# Nanobody edits at the surface of a tick Ig-like domain

A histidine on a β-strand marks the site studied here, with a glutamate on the same strand and a loop rich in leucine and proline nearby. The target is an Ig-like domain-containing protein from hard ticks (Ixodidae), possibly a single domain of it, and the binder is a nanobody. All structures and binding effects described here are computed, and none is measured.

Target sequence: MVSEDRGSCRTPPLILPRASPAVTVVLTEGASADLPCDLGPRSDPAVKVWWHRADDPTTPLYTLDPPPGRRGNLMQARHSVAEPLRGRAHFSAVRRPALLSISSLRYEDHGLYVCNVEYKHGSRRSYDVELHIIGERRSRCC

Starting nanobody: DVQLQASGGGSVQAGGSLRLSCVASQNIFSISSVGWYRQVPGSQRERVALIIKRLIVYAGSVEGRFTISRDNAKNSIYLQMNNLKPEDSAVYYCRAVRDEIYWGQGTQVTVSS

The two are predicted to dock like this:
């Protein structure tokens, strides 16, 4: 039996590949979140990292992309930050796991995030993070 | 103090169907993200289905075979599992996320070839 929630807009269901351990972060509006991304061992260096909402994979929110001559060196990478996060976010690749820090959390930040990691020979891995913002009223979609 | 009670597991032949139910002790599901997870001994618990805001997500391994639903009047969520395969054998847990993460105790699903 399938029940639908009245008054909600529906996006088609997403099919996500099985990812490494799912992470769930629960915080209040105005707080700061650290969203983890597993870059893997330093012996297999990541060459690119980008974040997006799970339901909007063609719109990067944050990208860490080294210049062409510096593949494998994320410390020299260019940070690109999209408008929803500009001024509020920083991705640090020095820790393991790496962290996307988002300050001044808003209810609109609530959702499912995907961190994509590309490695030297073109292999890719993705990691999901659920960000739940406490205290928000249910919003109407659309 | 919030308790989730999962049920509906059992043994079934491959190709069969089961419907899992999860009832909460409080009215929690209408304002929560909800999901079903499964675990085989020796492995990490994996996400099978999730409702978060207006988004519904399924694992690739269950695409087209499983359907998550929510009935707020009955304070329940469900997992309809069709065309079951032996690989679906696991303990299934319901989960709700509101102010913290609440887990059910699990219900065993066993699929024979």
């Amino acid at each position: 039996m399938v029940s639908e929630d009245r008054g909600s807009c529906r996006t088609p269901p997403l099919i996500l590949p099985r990812a490494s351990p799912a992470v769930t972060v629960v915080l209040t509006e105005g707080a700061s979140a650290d969203l983890p991304c597993d870059l893997g061992p330093r012996s297999d260096p990541a060459v690119k990292v980008w974040w997006h909402r799970a339901d909007d994979p063609t719109t990067p929110l944050y990208t860490l992309d080294p210049p062409p001559g510096r593949r494998g060196n994320l410390m020299q990478a260019r940070h690109s930050v999209a408008e929803p996060l500009r001024g509020r976010a920083h991705f640090s690749a020095v820790r393991r796991p790496a962290l996307l820090s988002i300050s001044s959390l808003r209810y609109e930040d609530h959702g499912l995030y995907v961190c994509n990691v590309e490695y030297k020979h073109g292999s890719r891995r993705s990691y999901d993070v659920e960000l739940h913002i406490i205290g928000e009223r249910r919003s109407r979609c659309c | 103090d919030v308790q989730l009670q999962a049920s509906g597991g059992g043994s079934v032949q491959a190709g069969g169907s089961l419907r899992l139910s999860c009832v909460a002790s409080q009215n929690i599901f209408s304002i929560s993200s909800v999901g079903w997870y499964r675990q085989v001994p020796g492995s990490q618990r994996e996400r099978v289905a999730l409702i978060i805001k207006r988004l519904i997500v399924y694992a690739g391994s269950v695409e087209g075979r499983f359907t998550i639903s929510r009935d707020n009047a009955k304070n329940s969520i469900y997992l309809q599992m069709n065309n079951l395969k032996p690989e679906d054998s696991a303990v299934y847990y319901c989960r709700a996320v509101r102010d913290e993460i609440y887990w059910g105790q699990g219900t065993q699903v066993t699929v024979s070839s």

Numbering runs sequentially along each chain and follows no antibody scheme. At the start, binder S33 hydrogen-bonds to that histidine, target H132, while binder R47 and R95 form salt bridges with target E130. The binder's CDR2 runs along target P13 to L16, pairing backbone to backbone. Each step edits the working design, meaning the best nanobody so far, and is compared with it.

## 1. R54M + R95P

With R54M + R95P, computed binding goes down sharply, and no reliable complex emerges. Binder R54 in CDR2 rests against target C141, and R95 in CDR3 bonds to target T24 and E130. Proline cannot supply those polar contacts and also constrains the backbone, although neither edit is isolated as the cause.

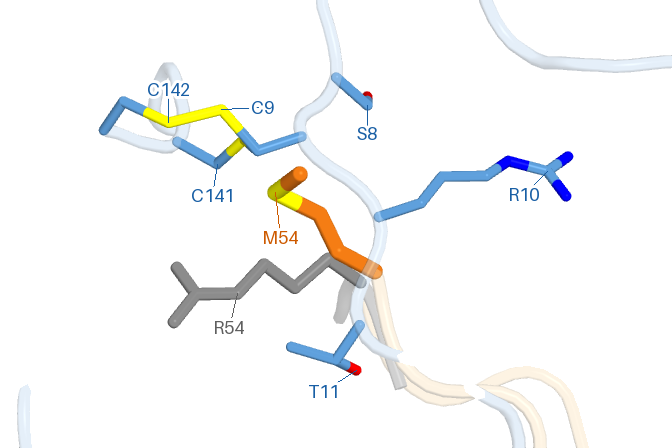
R54M laid onto the earlier pose near target C141 and C142, with the old side chain gray, the new one orange and target residues blue. Each close-up shows one of several predicted models, with close polar atoms joined by dashes; the description keeps to bonds found in a majority of the models.

## 2. R98K

R98K leaves computed binding about the same and is not kept. Both side chains are positive, and at this CDR3 position both only graze target V26 and I134. The hydrogen bond from binder S33 to target H132 drops out of this model without an evident cost.

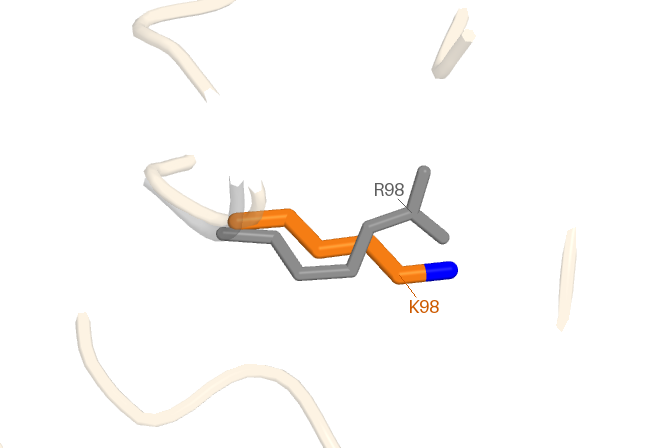
R98K, with no target residue close enough to be drawn.

## 3. S33Y

S33Y is predicted to destabilize the complex severely. The CDR1 serine hydrogen-bonds to target H132, whereas the tyrosine variant has no dependable placement. A large ring probably cannot fit where the short serine presents its hydroxyl.

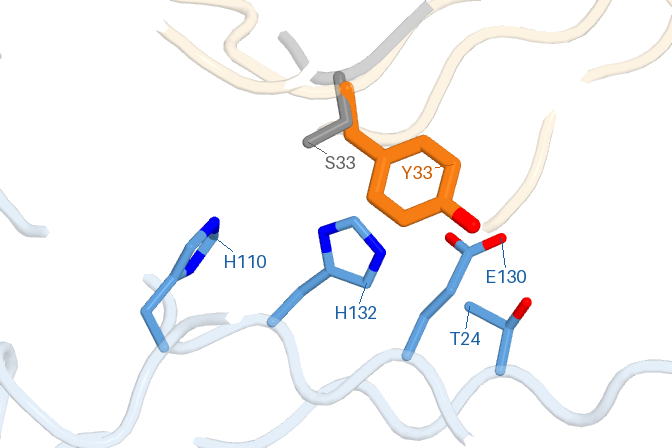
S33Y laid onto the earlier pose near target H110, E130 and H132.

## 4. K53R + D99G

The modelled interaction gets much weaker with K53R + D99G, and the binding arrangement becomes uncertain. Binder K53 in CDR2 lies against target H110, while D99 in CDR3 only brushes target V26 and I134. Arginine adds bulk and glycine may loosen CDR3, but this pair cannot separate the effects.

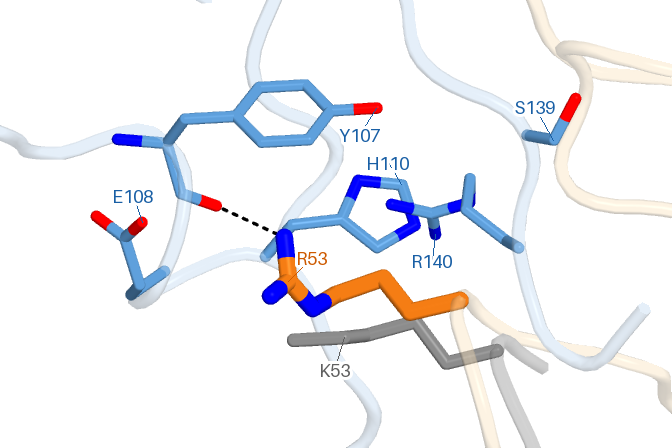
K53R with target Y107, E108 and H110.

## 5. V57T + D99G

Under V57T + D99G, computed binding falls steeply, leaving no trustworthy pose. Binder V57 in CDR2 contacts target L16 and L112. Threonine has a similar shape but brings a hydroxyl to these nonpolar neighbors, a plausible penalty, though the CDR3 glycine may contribute too.

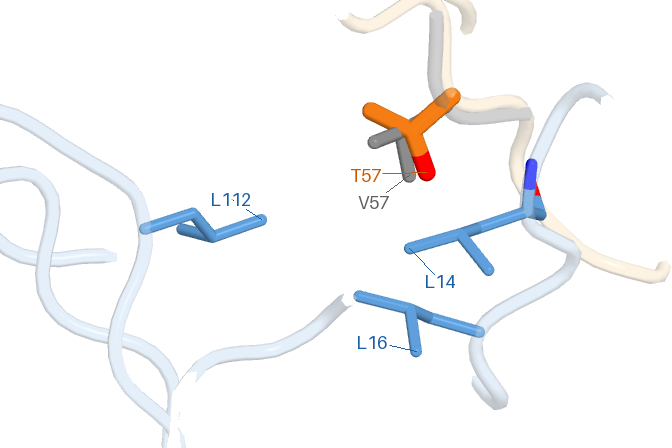
V57T laid onto the earlier pose beside target L14, L16 and L112.

## 6. S33Q

S33Q makes the modelled interaction far weaker, with no settled position for the nanobody. Glutamine can form hydrogen bonds, but it is considerably longer than the serine that bonds to target H132. Polarity alone therefore appears insufficient here.

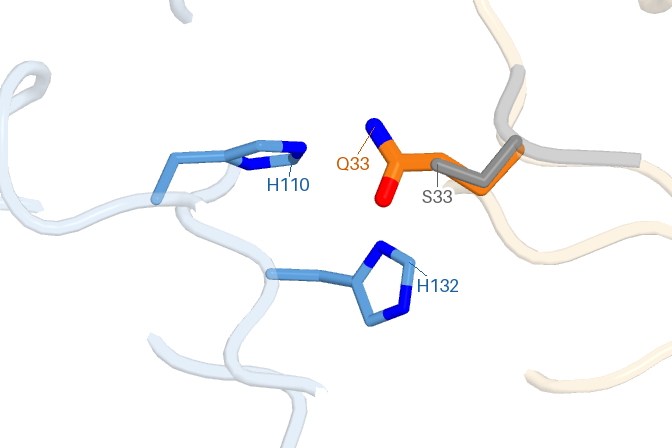
S33Q laid onto the earlier pose beside target H110 and H132.

## 7. V57F

V57F is predicted to stabilize the complex and enters the working design. Phenylalanine keeps valine's contacts with target L16 and L112 and also reaches target L14 and A54, suggesting that it fills a hydrophobic patch more completely.

The surroundings adjust as well. Binder S33 gains a hydrogen bond to target H110, and binder R47 and L50 meet target L16. Binder L50, I52 and I56 lose contact with target E130, H132 and P13, respectively.

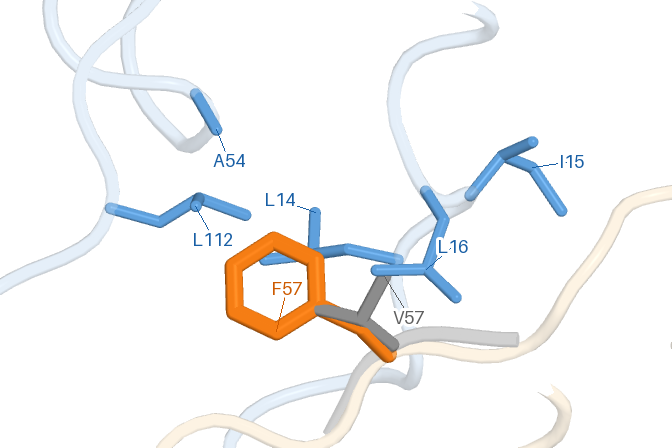
V57F among target L14, L16, A54 and L112.

## 8. R98Y + I101V

Computed binding is essentially unchanged by R98Y + I101V, so neither CDR3 edit is retained. Binder Y98 makes a backbone hydrogen bond to target H132, and V101 touches target T24 just as isoleucine does. Binder Y37 loses its hydrogen bond to target E130, which may offset any gain.

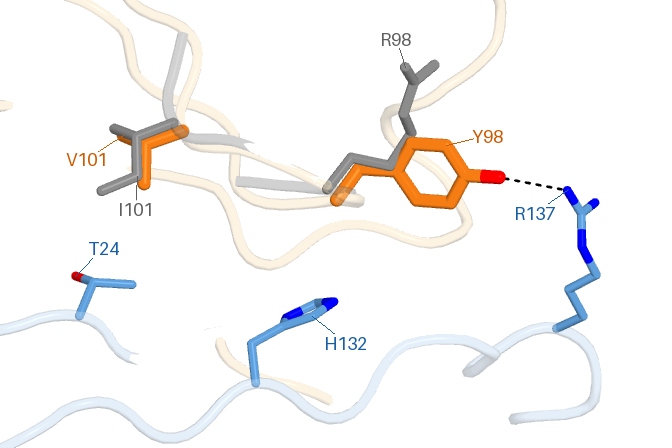
R98Y + I101V near target T24, H132 and R137.

## 9. L55T + V97R

L55T + V97R brings a large drop in computed binding and yields no credible complex. Binder L55 in CDR2 sits against target T11, L14 and D55, and V97 in CDR3 against target H132. Threonine offers less nonpolar surface, and arginine puts a long charged chain in a compact contact. Either could be responsible.

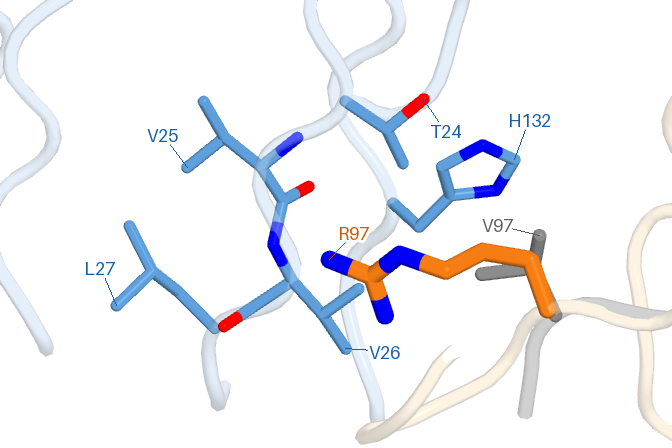
V97R laid onto the earlier pose near target T24, V26 and H132.

## 10. S33G

With S33G, the modelled interaction gets much weaker and the pose is unresolved. Glycine removes the hydroxyl of a serine that now bonds to target H110 and H132. Taken with tyrosine and glutamine, this suggests that the position needs both small size and a hydrogen-bonding group.

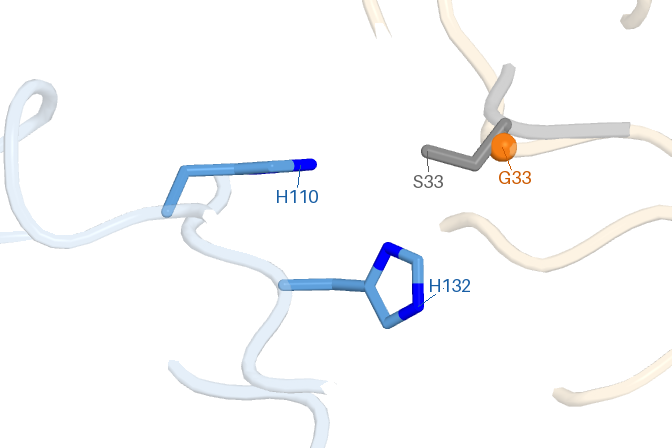
S33G laid onto the earlier pose beside target H110 and H132.

## 11. K53R

On its own, K53R is predicted to destabilize the complex strongly. Arginine keeps lysine's contacts with target Y107 and H110 and adds a hydrogen bond to H110. Binder R54 gains a hydrogen bond to target S139, while binder L50 leaves target L16. These contacts do not explain so large a loss, but the result suggests that K53R could have been enough to account for step 4.

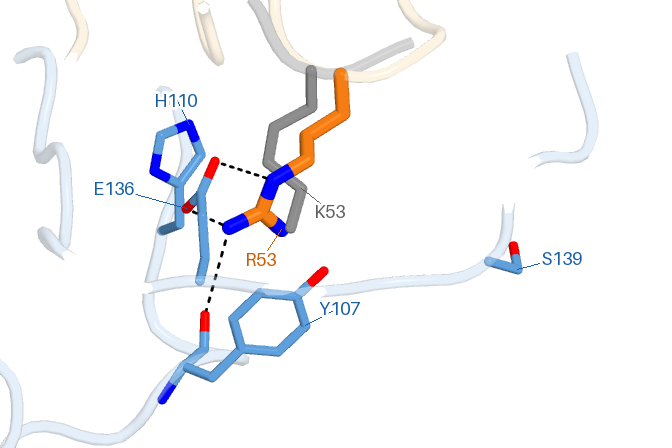
K53R with target Y107, H110, E136 and S139.

## 12. Y58F

Computed binding goes up with Y58F, which joins V57F in the working design. Either ring at this CDR2 position rests on target P13, and the backbone hydrogen bonds to target L14 and L16 persist. Binder Y37 loses its bond to target E130, and binder L55 its contact with target T11. The contacts do not explain the gain, though removing the hydroxyl may suit this nonpolar stretch.

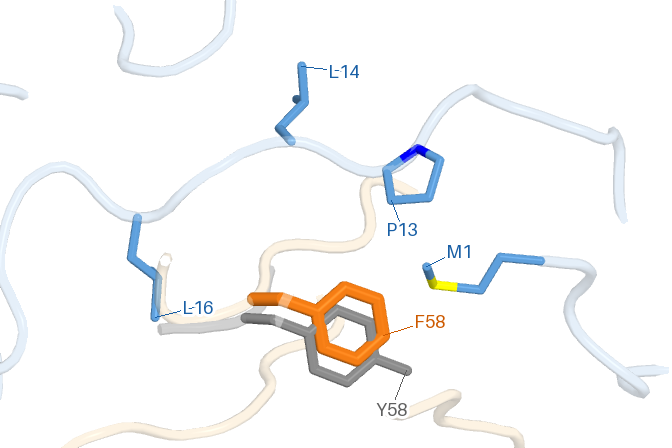
Y58F beside target P13, L14 and L16.

## 13. F29L + I52T

The modelled interaction weakens greatly with F29L + I52T, and no firm docking remains. Binder F29 has no lasting target contact but may support the shape of CDR1. Binder I52 in CDR2 lies against target G111, E130 and H132, where a smaller, polar threonine may fit poorly. The effects cannot be told apart.

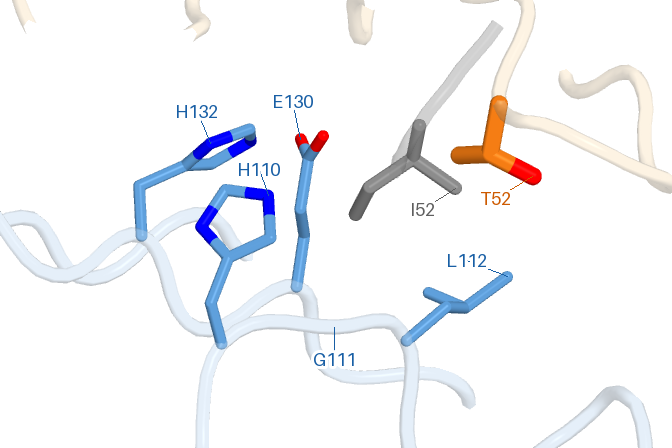
I52T near target G111, E130 and H132.

## 14. F57L

F57L sends computed binding far down. Leucine still touches target L14 and L16 but loses target A54 and L112, and binder L55 comes away from target L14. Hydrophobicity alone seems inadequate, with the ring's breadth and reach probably needed to span the patch.

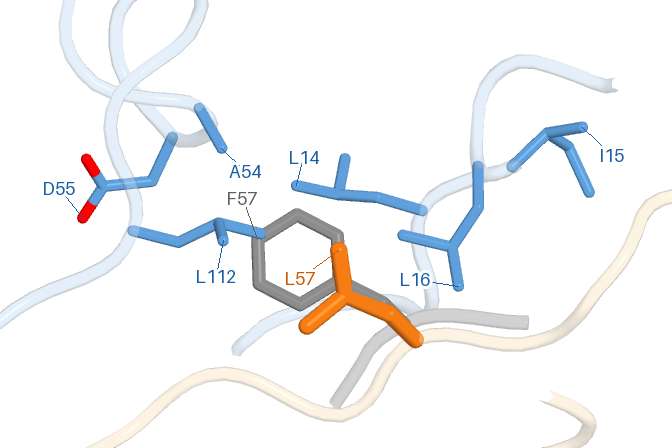
F57L among target L14, L16, A54 and L112.

## 15. S30E + I51V

S30E + I51V makes the modelled interaction stronger, and both edits are carried forward. In CDR1, S30 has no stable target contact, whereas E30 lies against target R138, forms a salt bridge with it and pairs its backbone with target S139. Position 51 in CDR2 has no persistent contact before or after, and binder L50 regains target E130. The new charge pair is the likelier explanation, but neither edit is tested alone.

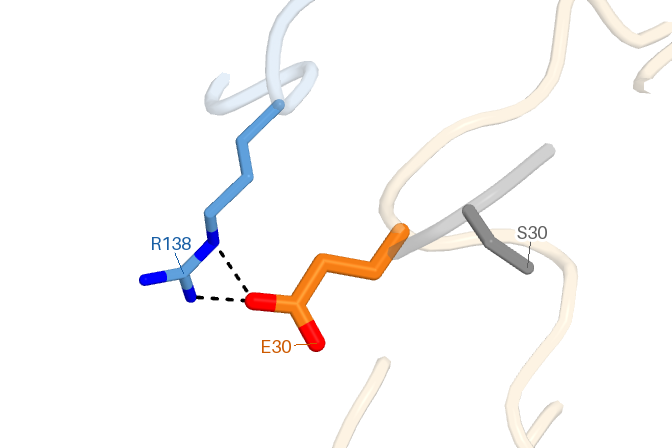
S30E beside target R138, with the old binder laid onto the new pose.

## 16. S33N + D99G

S33N + D99G is predicted to destabilize the complex heavily, leaving its geometry in doubt. Binder S33 now hydrogen-bonds to target H110, H132 and E136, and asparagine's larger amide may not fit this arrangement. That agrees with the other edits at position 33, although D99G, at the edge of the interface, again clouds the attribution.

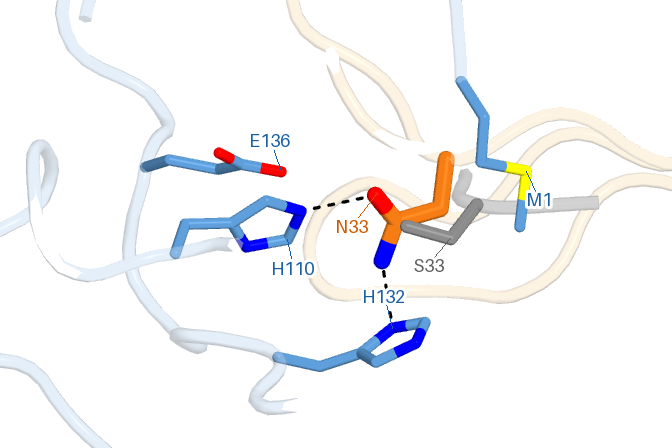
S33N with target H110, H132 and E136.

## 17. L50Y + I52V

Computed binding drops markedly with L50Y + I52V, and no convincing pose is found. In CDR2, binder L50 contacts target L16 and E130, and I52 contacts target G111 and H132. Tyrosine may crowd the first spot and valine may underfill the second, but their separate effects are unknown.

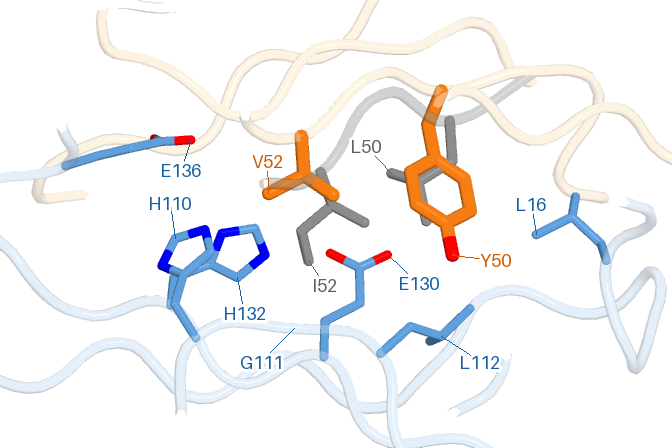
L50Y + I52V laid onto the earlier pose near target L16, G111, E130 and H132.

## 18. F57L

Repeated on the updated working design, F57L again makes the modelled interaction much weaker. Leucine holds target L14 and L16 but misses A54 and L112. In the binder framework, E46 also loses contact with target A19, and R47 loses hydrogen bonds to the backbone of target R18 and A19. The repeat supports a preference for the ring.

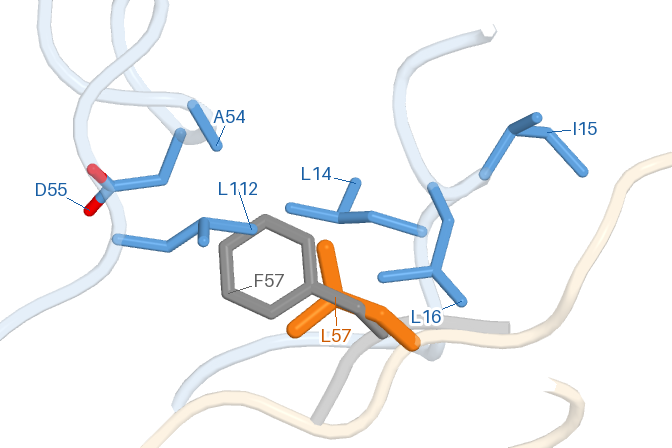
F57L with target L14, L16, A54 and L112.

## What the target wants from a binder

The best design carries S30E + I51V + V57F + Y58F. Its predicted binding is far stronger than that of the starting nanobody, and its interface is modelled with confidence.

Final nanobody: DVQLQASGGGSVQAGGSLRLSCVASQNIFEISSVGWYRQVPGSQRERVALVIKRLIFFAGSVEGRFTISRDNAKNSIYLQMNNLKPEDSAVYYCRAVRDEIYWGQGTQVTVSS

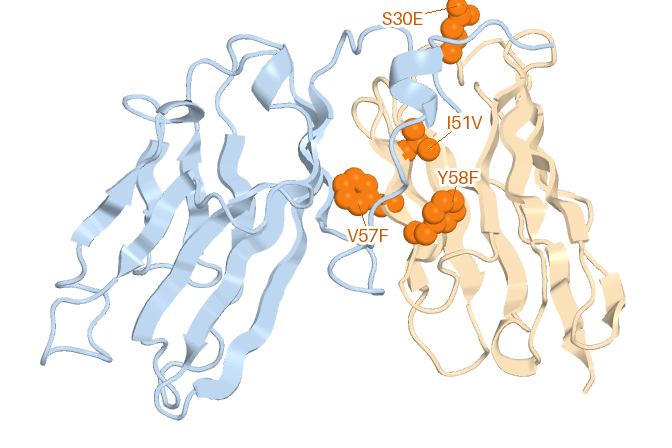
The final complex, with the target pale blue, the binder pale orange and side chains that differ from the start as orange spheres.

The predictions favor phenylalanine at binder position 57, covering target L14, L16, A54 and L112. They also favor phenylalanine at 58, resting on target P13 while its backbone pairs with the target loop. Position 33 calls for serine's short hydroxyl side chain among target H110, H132 and E136, and position 53 prefers lysine to arginine. An acidic residue at 30, facing target R138, looks useful, although its evidence is shared with I51V.

Binder R47 and R95 supply salt bridges to target D128 and E130, respectively, and binder L50, I52, L55 and V97 provide aliphatic packing. Keeping them is the cautious choice, since R47 is never edited and the others change only in pairs. Positions 98 and 101 appear more tolerant.

The predictions argue against enlarging or removing the side chain at 33, replacing the ring at 57 with leucine, and introducing K53R. D99G is also best treated with caution: every variant carrying it has much weaker computed binding, but it never appears alone.